The target is a ribbon-helix-helix domain-containing protein from Azospirillum.

Target sequence: MQMRNIRVNGKRTSMKLMPVEWESLEEICTREHMTMSELVSKIDAERQDSDNLTGCVRVFALCYFRKAAGLSEPMPRHRAPETIAYAAE

Starting minibinder sequence: MSKEEKKEFFEELKELVEEIAKSKGRKSKEARRLMALIIVYLEELKEDFPEAEYYIEYVKSLL

Computed backbone of the complex, before any changes:
């Protein structure tokens, strides 16, 4: 687990993820032309208030690469990827 | 995450592993990134669901 401090919608936020998860989010940032702060802020803005931000980020990363890989299988139904995926348009 | 939520997540990961195994695109950069994430989450779930070990080895064989 690796901790990073990220500014999320104007607030300093600490998130703890595995290194491979950080690498995956960095890949998304590159593809979408966003900073980590911008990406996580968009996820935070679209999540349900009762949802854990770190959990939302994890589900988002899974759904992003499932979609990018062209798979048809449904992902966990209660997370933000279909509402915020590829939001860098 | 509750045990019930972990079980549901585990079932979804198993389905995703089977979908990847059928995919002709599983060597793509995107599929490999997805598999790396799945392994991380299955390793976490192994504490509650020892059968996750089978799926971890299965995903590794697809890389």
């Amino acid at each position: 687990m690796q901790m990073r401090n990220i500014r999320v919608n104007g607030k300093r936020t600490s998130m703890k993820l595995m290194p491979v998860e950080w690498e995956s989010l960095e890949e998304i940032c590159t593809r979408e032309h966003m900073t980590m702060s911008e990406l996580v802020s968009k996820i935070d803005a679209e999540r349900q208030d009762s949802d854990n931000l770190t959990g939302c980020v994890r589900v988002f990363a899974l759904c992003y690469f499932r979609k990018a890989a062209g798979l048809s299988e449904p992902m966990p139904r209660h997370r933000a990827p279909e509402t915020i995926a590829y939001a860098a348009e | 995450m509750s045990k019930e939520e972990k079980k549901e997540f585990f079932e979804e990961l198993k389905e995703l592993v089977e979908e990847i195994a059928k995919s002709k695109g599983r060597k793509s950069k995107e599929a490999r990134r997805l598999m790396a994430l799945i392994i991380v989450y299955l390793e976490e779930l192994k504490e509650d669901f020892p059968e996750a070990e089978y799926y971890i080895e299965y995903v590794k064989s697809l890389l």

All structures here are computed rather than measured, so read every effect on binding as a prediction.

## Positions 12 and 33

Does E12D/R33E weaken the interaction, given that binder E12 only grazes the target, while R33 pairs with target E23 and rests against S24 and F65?

No, predicted binding is essentially unaffected, so the starting design remains the template, the best design so far. E33 loses the salt bridge but keeps target F65 and hydrogen-bonds to S24, which may compensate.

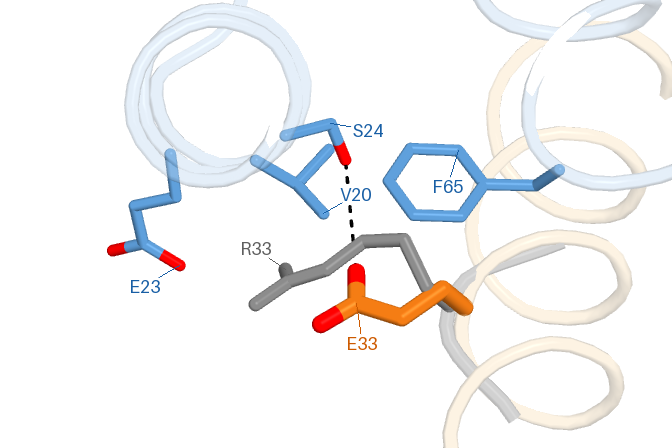
R33E beside target E23, S24 and F65, with the old side chain gray, the new one orange and target residues blue. Dashes in these pictures mark polar contacts in a single prediction; the text follows the consensus of the predictions, so the two can differ.

## Positions 12, 19 and 37

In which direction does E12R/E19D/L37V push binding? Binder E12 is peripheral, E19 meets target L71, S72 and E73, and L37 nestles among target E21, S24, A61 and L62.

Downward, in the model. R12 reaches target P76, but D19 only brushes L71 and V37 keeps just L62. The two shortened side chains probably give up too much packing.

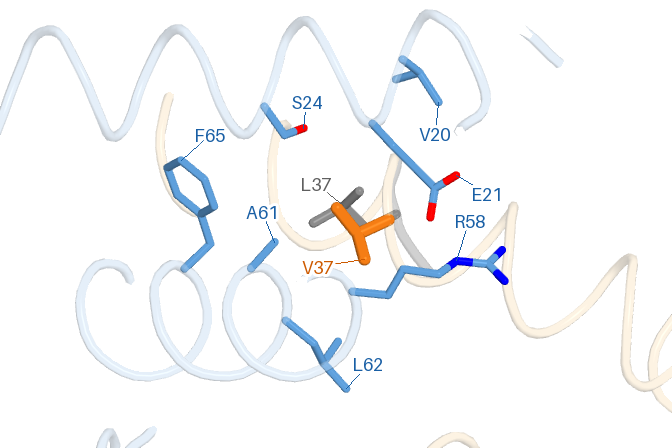
L37V among target E21, S24, A61 and L62.

## Positions 19, 20 and 37

Could E19V/I20E/L37D boost affinity? It replaces the same E19 and L37, plus binder I20, which skims target L71.

No, predicted binding falls sharply, and the variant has no reliable placement on the target. A likely cause is the cost of burying a charged aspartate beside target A61 and L62, though the other edits may contribute.

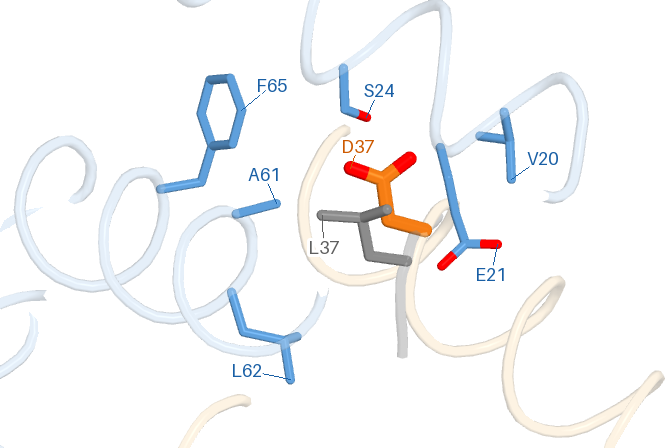
L37D near target E21, A61 and L62, with the variant laid onto the template's pose.

## Positions 16 and 19

Would L16D/E19M disrupt binding? On the binder's first helix, L16 leans on target R66, while E19 touches target L71, hydrogen-bonds to S72 and lies near the like-charged E73.

No, it enhances predicted binding, and this variant becomes the template. D16 forms a salt bridge with target R66, and D16, M19 and binder L34 all contact target L71. Gaining a charge pair while shedding a repulsion plausibly explains the improvement.

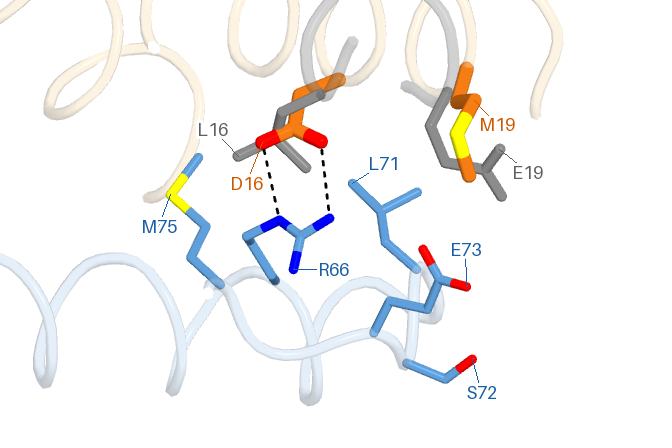
L16D/E19M beside target R66, L71, S72 and E73.

## Positions 19, 34 and 37

Does M19L/L34Q/L37G weaken the interaction? Binder M19 touches target L71, L34 covers target L62, F65, R66 and L71, and L37 fills the neighboring site.

Yes, the modelled interaction is far weaker, with no dependable bound arrangement. Polar glutamine and a glycine with no side chain probably strip the second helix of its main hydrophobic contacts.

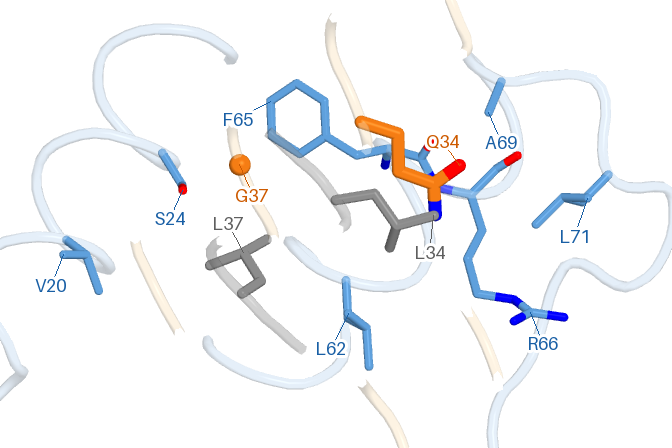
L34Q/L37G facing target S24, L62, F65 and R66.

## Position 16

In which direction does D16V push binding, when it replaces the aspartate that pairs with target R66 and touches L71?

Downward, by prediction. V16 makes only glancing contact with target R66 and M75, and binder L34 and L37 lose some packing. This lone edit suggests that the salt bridge matters.

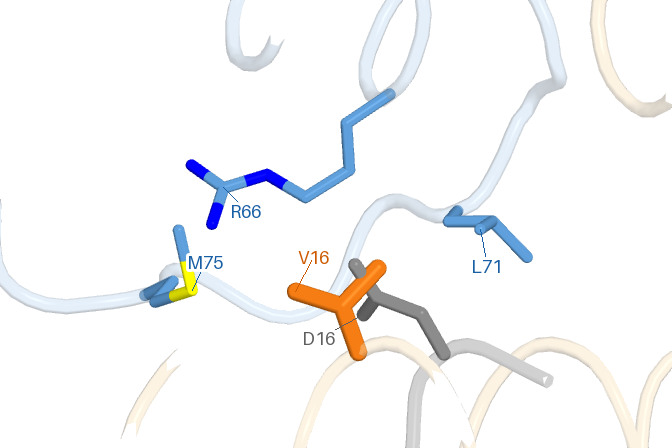
D16V near target R66, L71 and M75.

## Positions 12 and 34

Could E12L/L34F boost affinity? In this template, E12 rests on target M75, and L34 on target L62, F65, R66 and L71.

No, binding is expected to stay level, and the template is kept. L12 sits loosely by target L62 and R66, while F34 retains all of leucine's partners, so that surface seems to accept a ring.

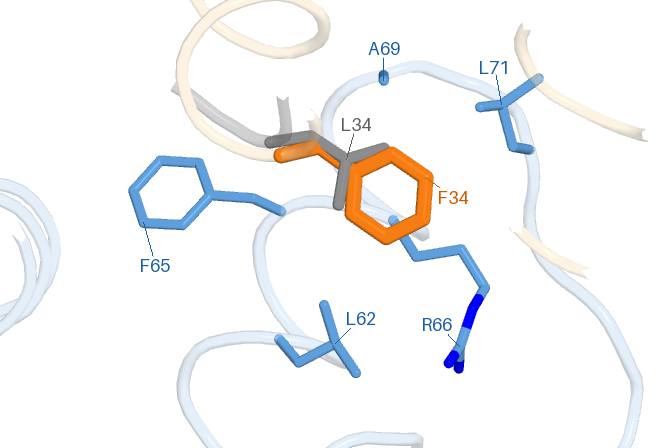
L34F against target L62, F65, R66 and L71.

## Positions 9, 13 and 30

Would F9I/L13Y/E30Q disrupt binding? Binder F9 lies against target L62 and M75, which L13 merely grazes, and E30 pairs with target R31 beside A68 and A69.

Yes, computed binding suffers. Y13 reaches target L62, but I9 loses steady contact, and Q30 keeps its neighbors without the salt bridge. Either loss could be responsible.

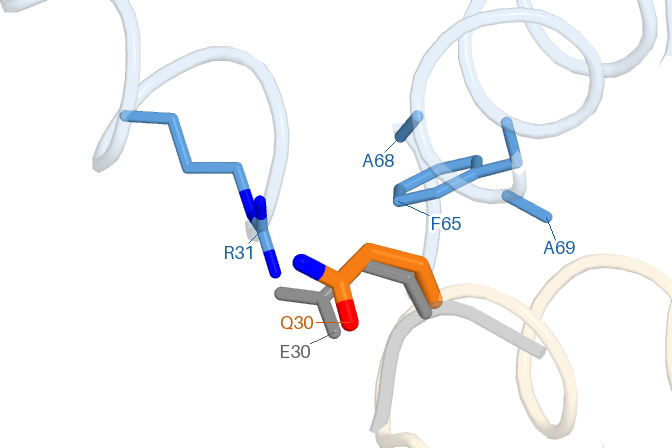
E30Q beside target R31, A68 and A69.

## Position 41

Does Y41F weaken the interaction, given that binder Y41 lies against target R58 and L62 and hydrogen-bonds to the R58 backbone?

No, the predicted interaction tightens, making this the new template. F41 keeps both partners and adds target V59. Burying a hydroxyl means stripping water from it, and here the hydrogen bond may not repay that cost.

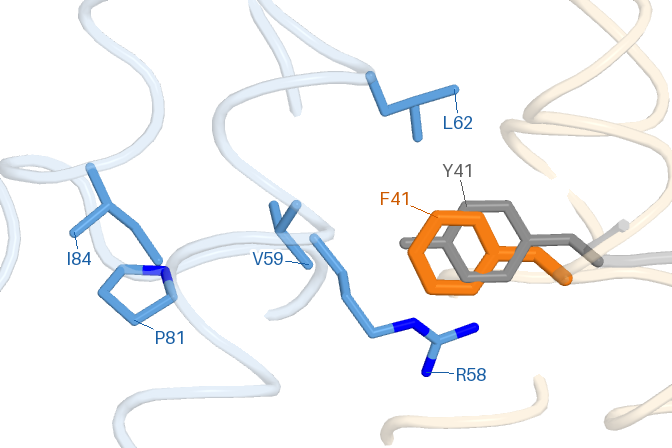
Y41F among target R58, V59 and L62.

## Positions 12, 20 and 41

In which direction does E12D/I20V/F41Y push binding? Binder E12 now touches target P76 and pairs with R79, I20 meets target L71, and F41 sits among target R58, V59 and L62.

Steeply downward, in the model. V20 still reaches target L71, but D12 loses its partners and Y41 loses V59. The restored hydroxyl probably hurts, and the shortened side chains may add to the damage.

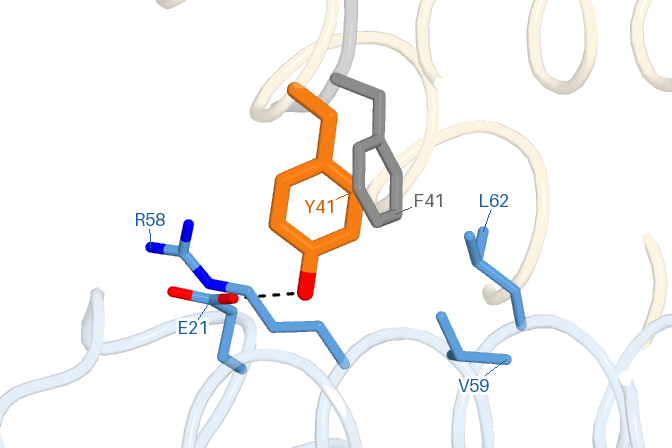
F41Y near target E21, R58, V59 and L62.

## Positions 5, 30 and 41

Could E5D/E30R/F41I boost affinity? Binder E5 skims target H78, E30 pairs with target R31, and F41 spans target R58, V59 and L62.

No, it greatly reduces predicted binding. D5 stays marginal, R30 puts a positive charge beside target R31, and I41 holds only L62. Repulsion and lost ring packing likely combine.

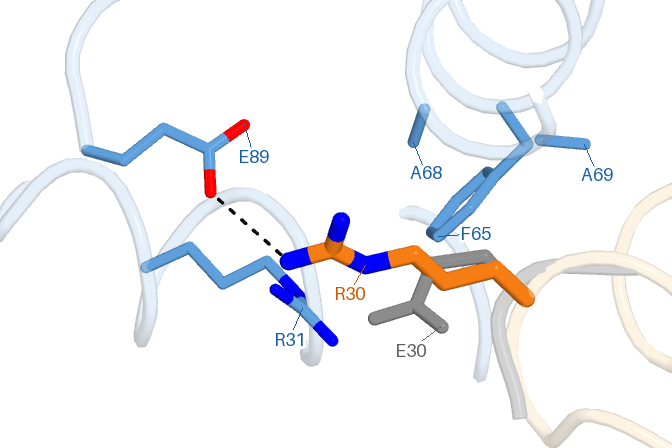
E30R beside target R31, A68 and A69.

## Positions 5, 17 and 34

Would E5G/V17I/L34Y disrupt binding? Binder E5 hardly reaches target H78, V17 has no lasting contact, and L34 lies across target L62, F65 and R66.

No, it enhances modelled binding, and all three edits enter the template. Y34 keeps leucine's partners, while G5 and I17 make no stable contact. Elsewhere, binder D16 regains target L71 and R33 regains target S24. Tyrosine may cover its site better, but the contacts do not reveal which edit helps.

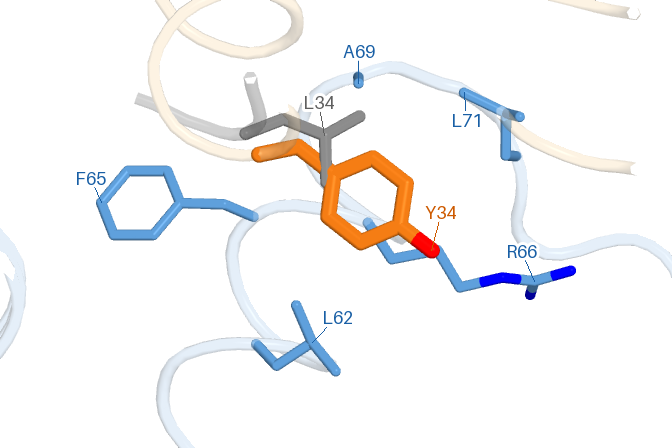
L34Y against target L62, F65 and R66.

## Positions 37 and 38

Does L37V/I38G weaken the interaction? Binder L37 contacts target E21, S24, A61 and L62, whereas I38 just brushes L62.

Yes, it weakens the predicted interaction. V37 again keeps only target L62, suggesting that valine is too short here. G38 remains marginal, and glycine may also destabilize the helix.

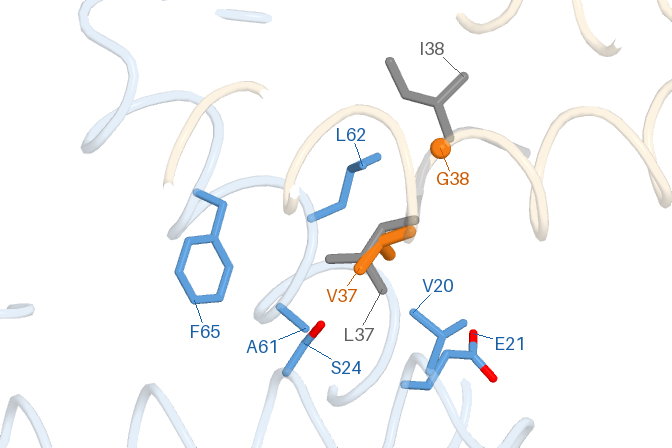
L37V/I38G near target E21, S24, A61 and L62.

## Positions 6, 33 and 34

In which direction does K6W/R33S/Y34M push binding? Binder K6 has no regular partner, R33 meets target E23, S24 and F65, and Y34 covers target L62, F65 and R66.

Far downward, by prediction, with no trustworthy pose to inspect. Changing two neighbors of target F65 together may undo the packing there, though an effect of the tryptophan cannot be excluded.

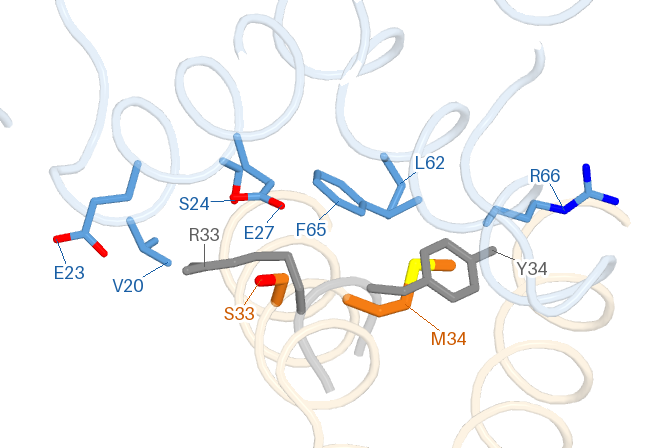
R33S/Y34M facing target E23, S24, L62 and F65.

## Position 15

Could E15L boost affinity, although binder E15 makes no consistent contact with the target?

No, computed binding stays level, and the template stands. L15 finds no partner either, which probably explains the indifference.

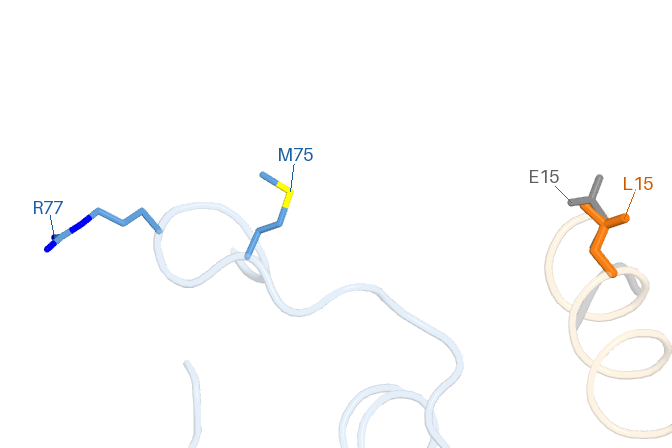
E15L with target M75 and R77.

## Positions 15 and 33

Would E15Q/R33L disrupt binding? Binder E15 is off the interface, but R33 pairs with target E23 and touches S24 and F65.

No, predicted binding looks undisturbed, and the template is unchanged. L33 lies against target E27 and F65. As with glutamate earlier, reaching F65 seems to matter more than carrying a positive charge.

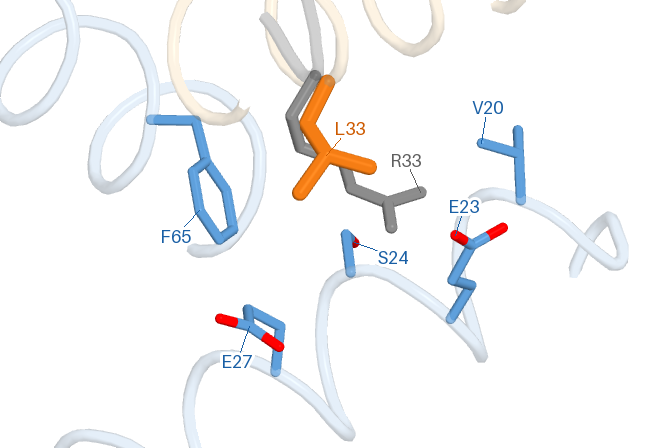
R33L beside target E23, E27 and F65.

## Positions 8, 13 and 38

Does E8D/L13V/I38G weaken the interaction, when binder E8 has no steady partner and L13 and I38 only graze target L62?

Yes, the modelled interaction weakens. D8 and V13 make no lasting contact and G38 still grazes target L62, so the contacts explain little. All three new residues favor helices less, which may loosen the binder's fold.

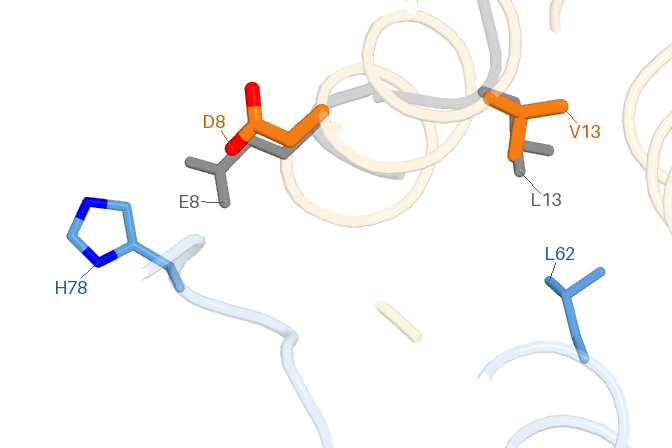
E8D/L13V with target L62 and H78.

## Position 12

In which direction does E12I push binding, with binder E12 now only brushing target M75?

Nowhere; predicted binding stays put, and so does the template. I12 merely skims target R66, consistent with a position on the rim of the interface.

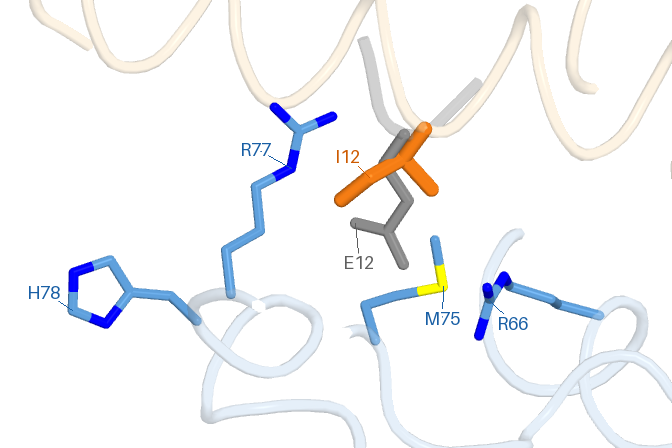
E12I near target R66 and M75.

## The resulting design

The best design overall carries E5G/L16D/V17I/E19M/L34Y/Y41F. It is predicted to bind far better than the starting design, with a confidently modelled interface.

Final sequence: MSKEGKKEFFEELKEDIEMIAKSKGRKSKEARRYMALIIVFLEELKEDFPEAEYYIEYVKSLL

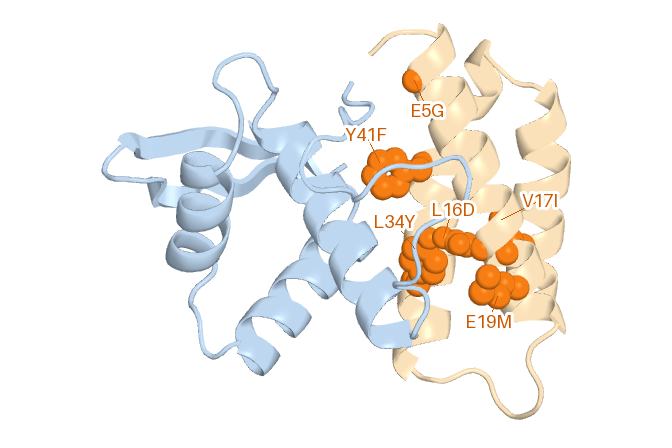
The final complex, with the target pale blue, the binder pale orange and side chains that differ from the start as orange spheres.

## What does this target want from a binder?

The predictions favor large hydrophobic side chains along the binder's second helix, gathered around target L62. That means leucine at 37, phenylalanine rather than tyrosine at 41, and leucine or an aromatic ring at 34, where the best design has tyrosine. From the first helix, F9 also meets target L62, while M19 and I20 cover target L71.

Around this core, they favor acidic residues facing the target's arginines: D16 with R66, the best-supported pair, and E30 with R31. Binder E44 pairs with target R58 but is untested. Binder position 33 accepts varied side chains that reach target F65, and positions 12 and 15 are tolerant.

Predicted binding falls in variants with a small or charged residue at 37, valine at 16, no acid at 30 or glycine at 38. These are the choices to avoid, though only valine at 16 is tested alone.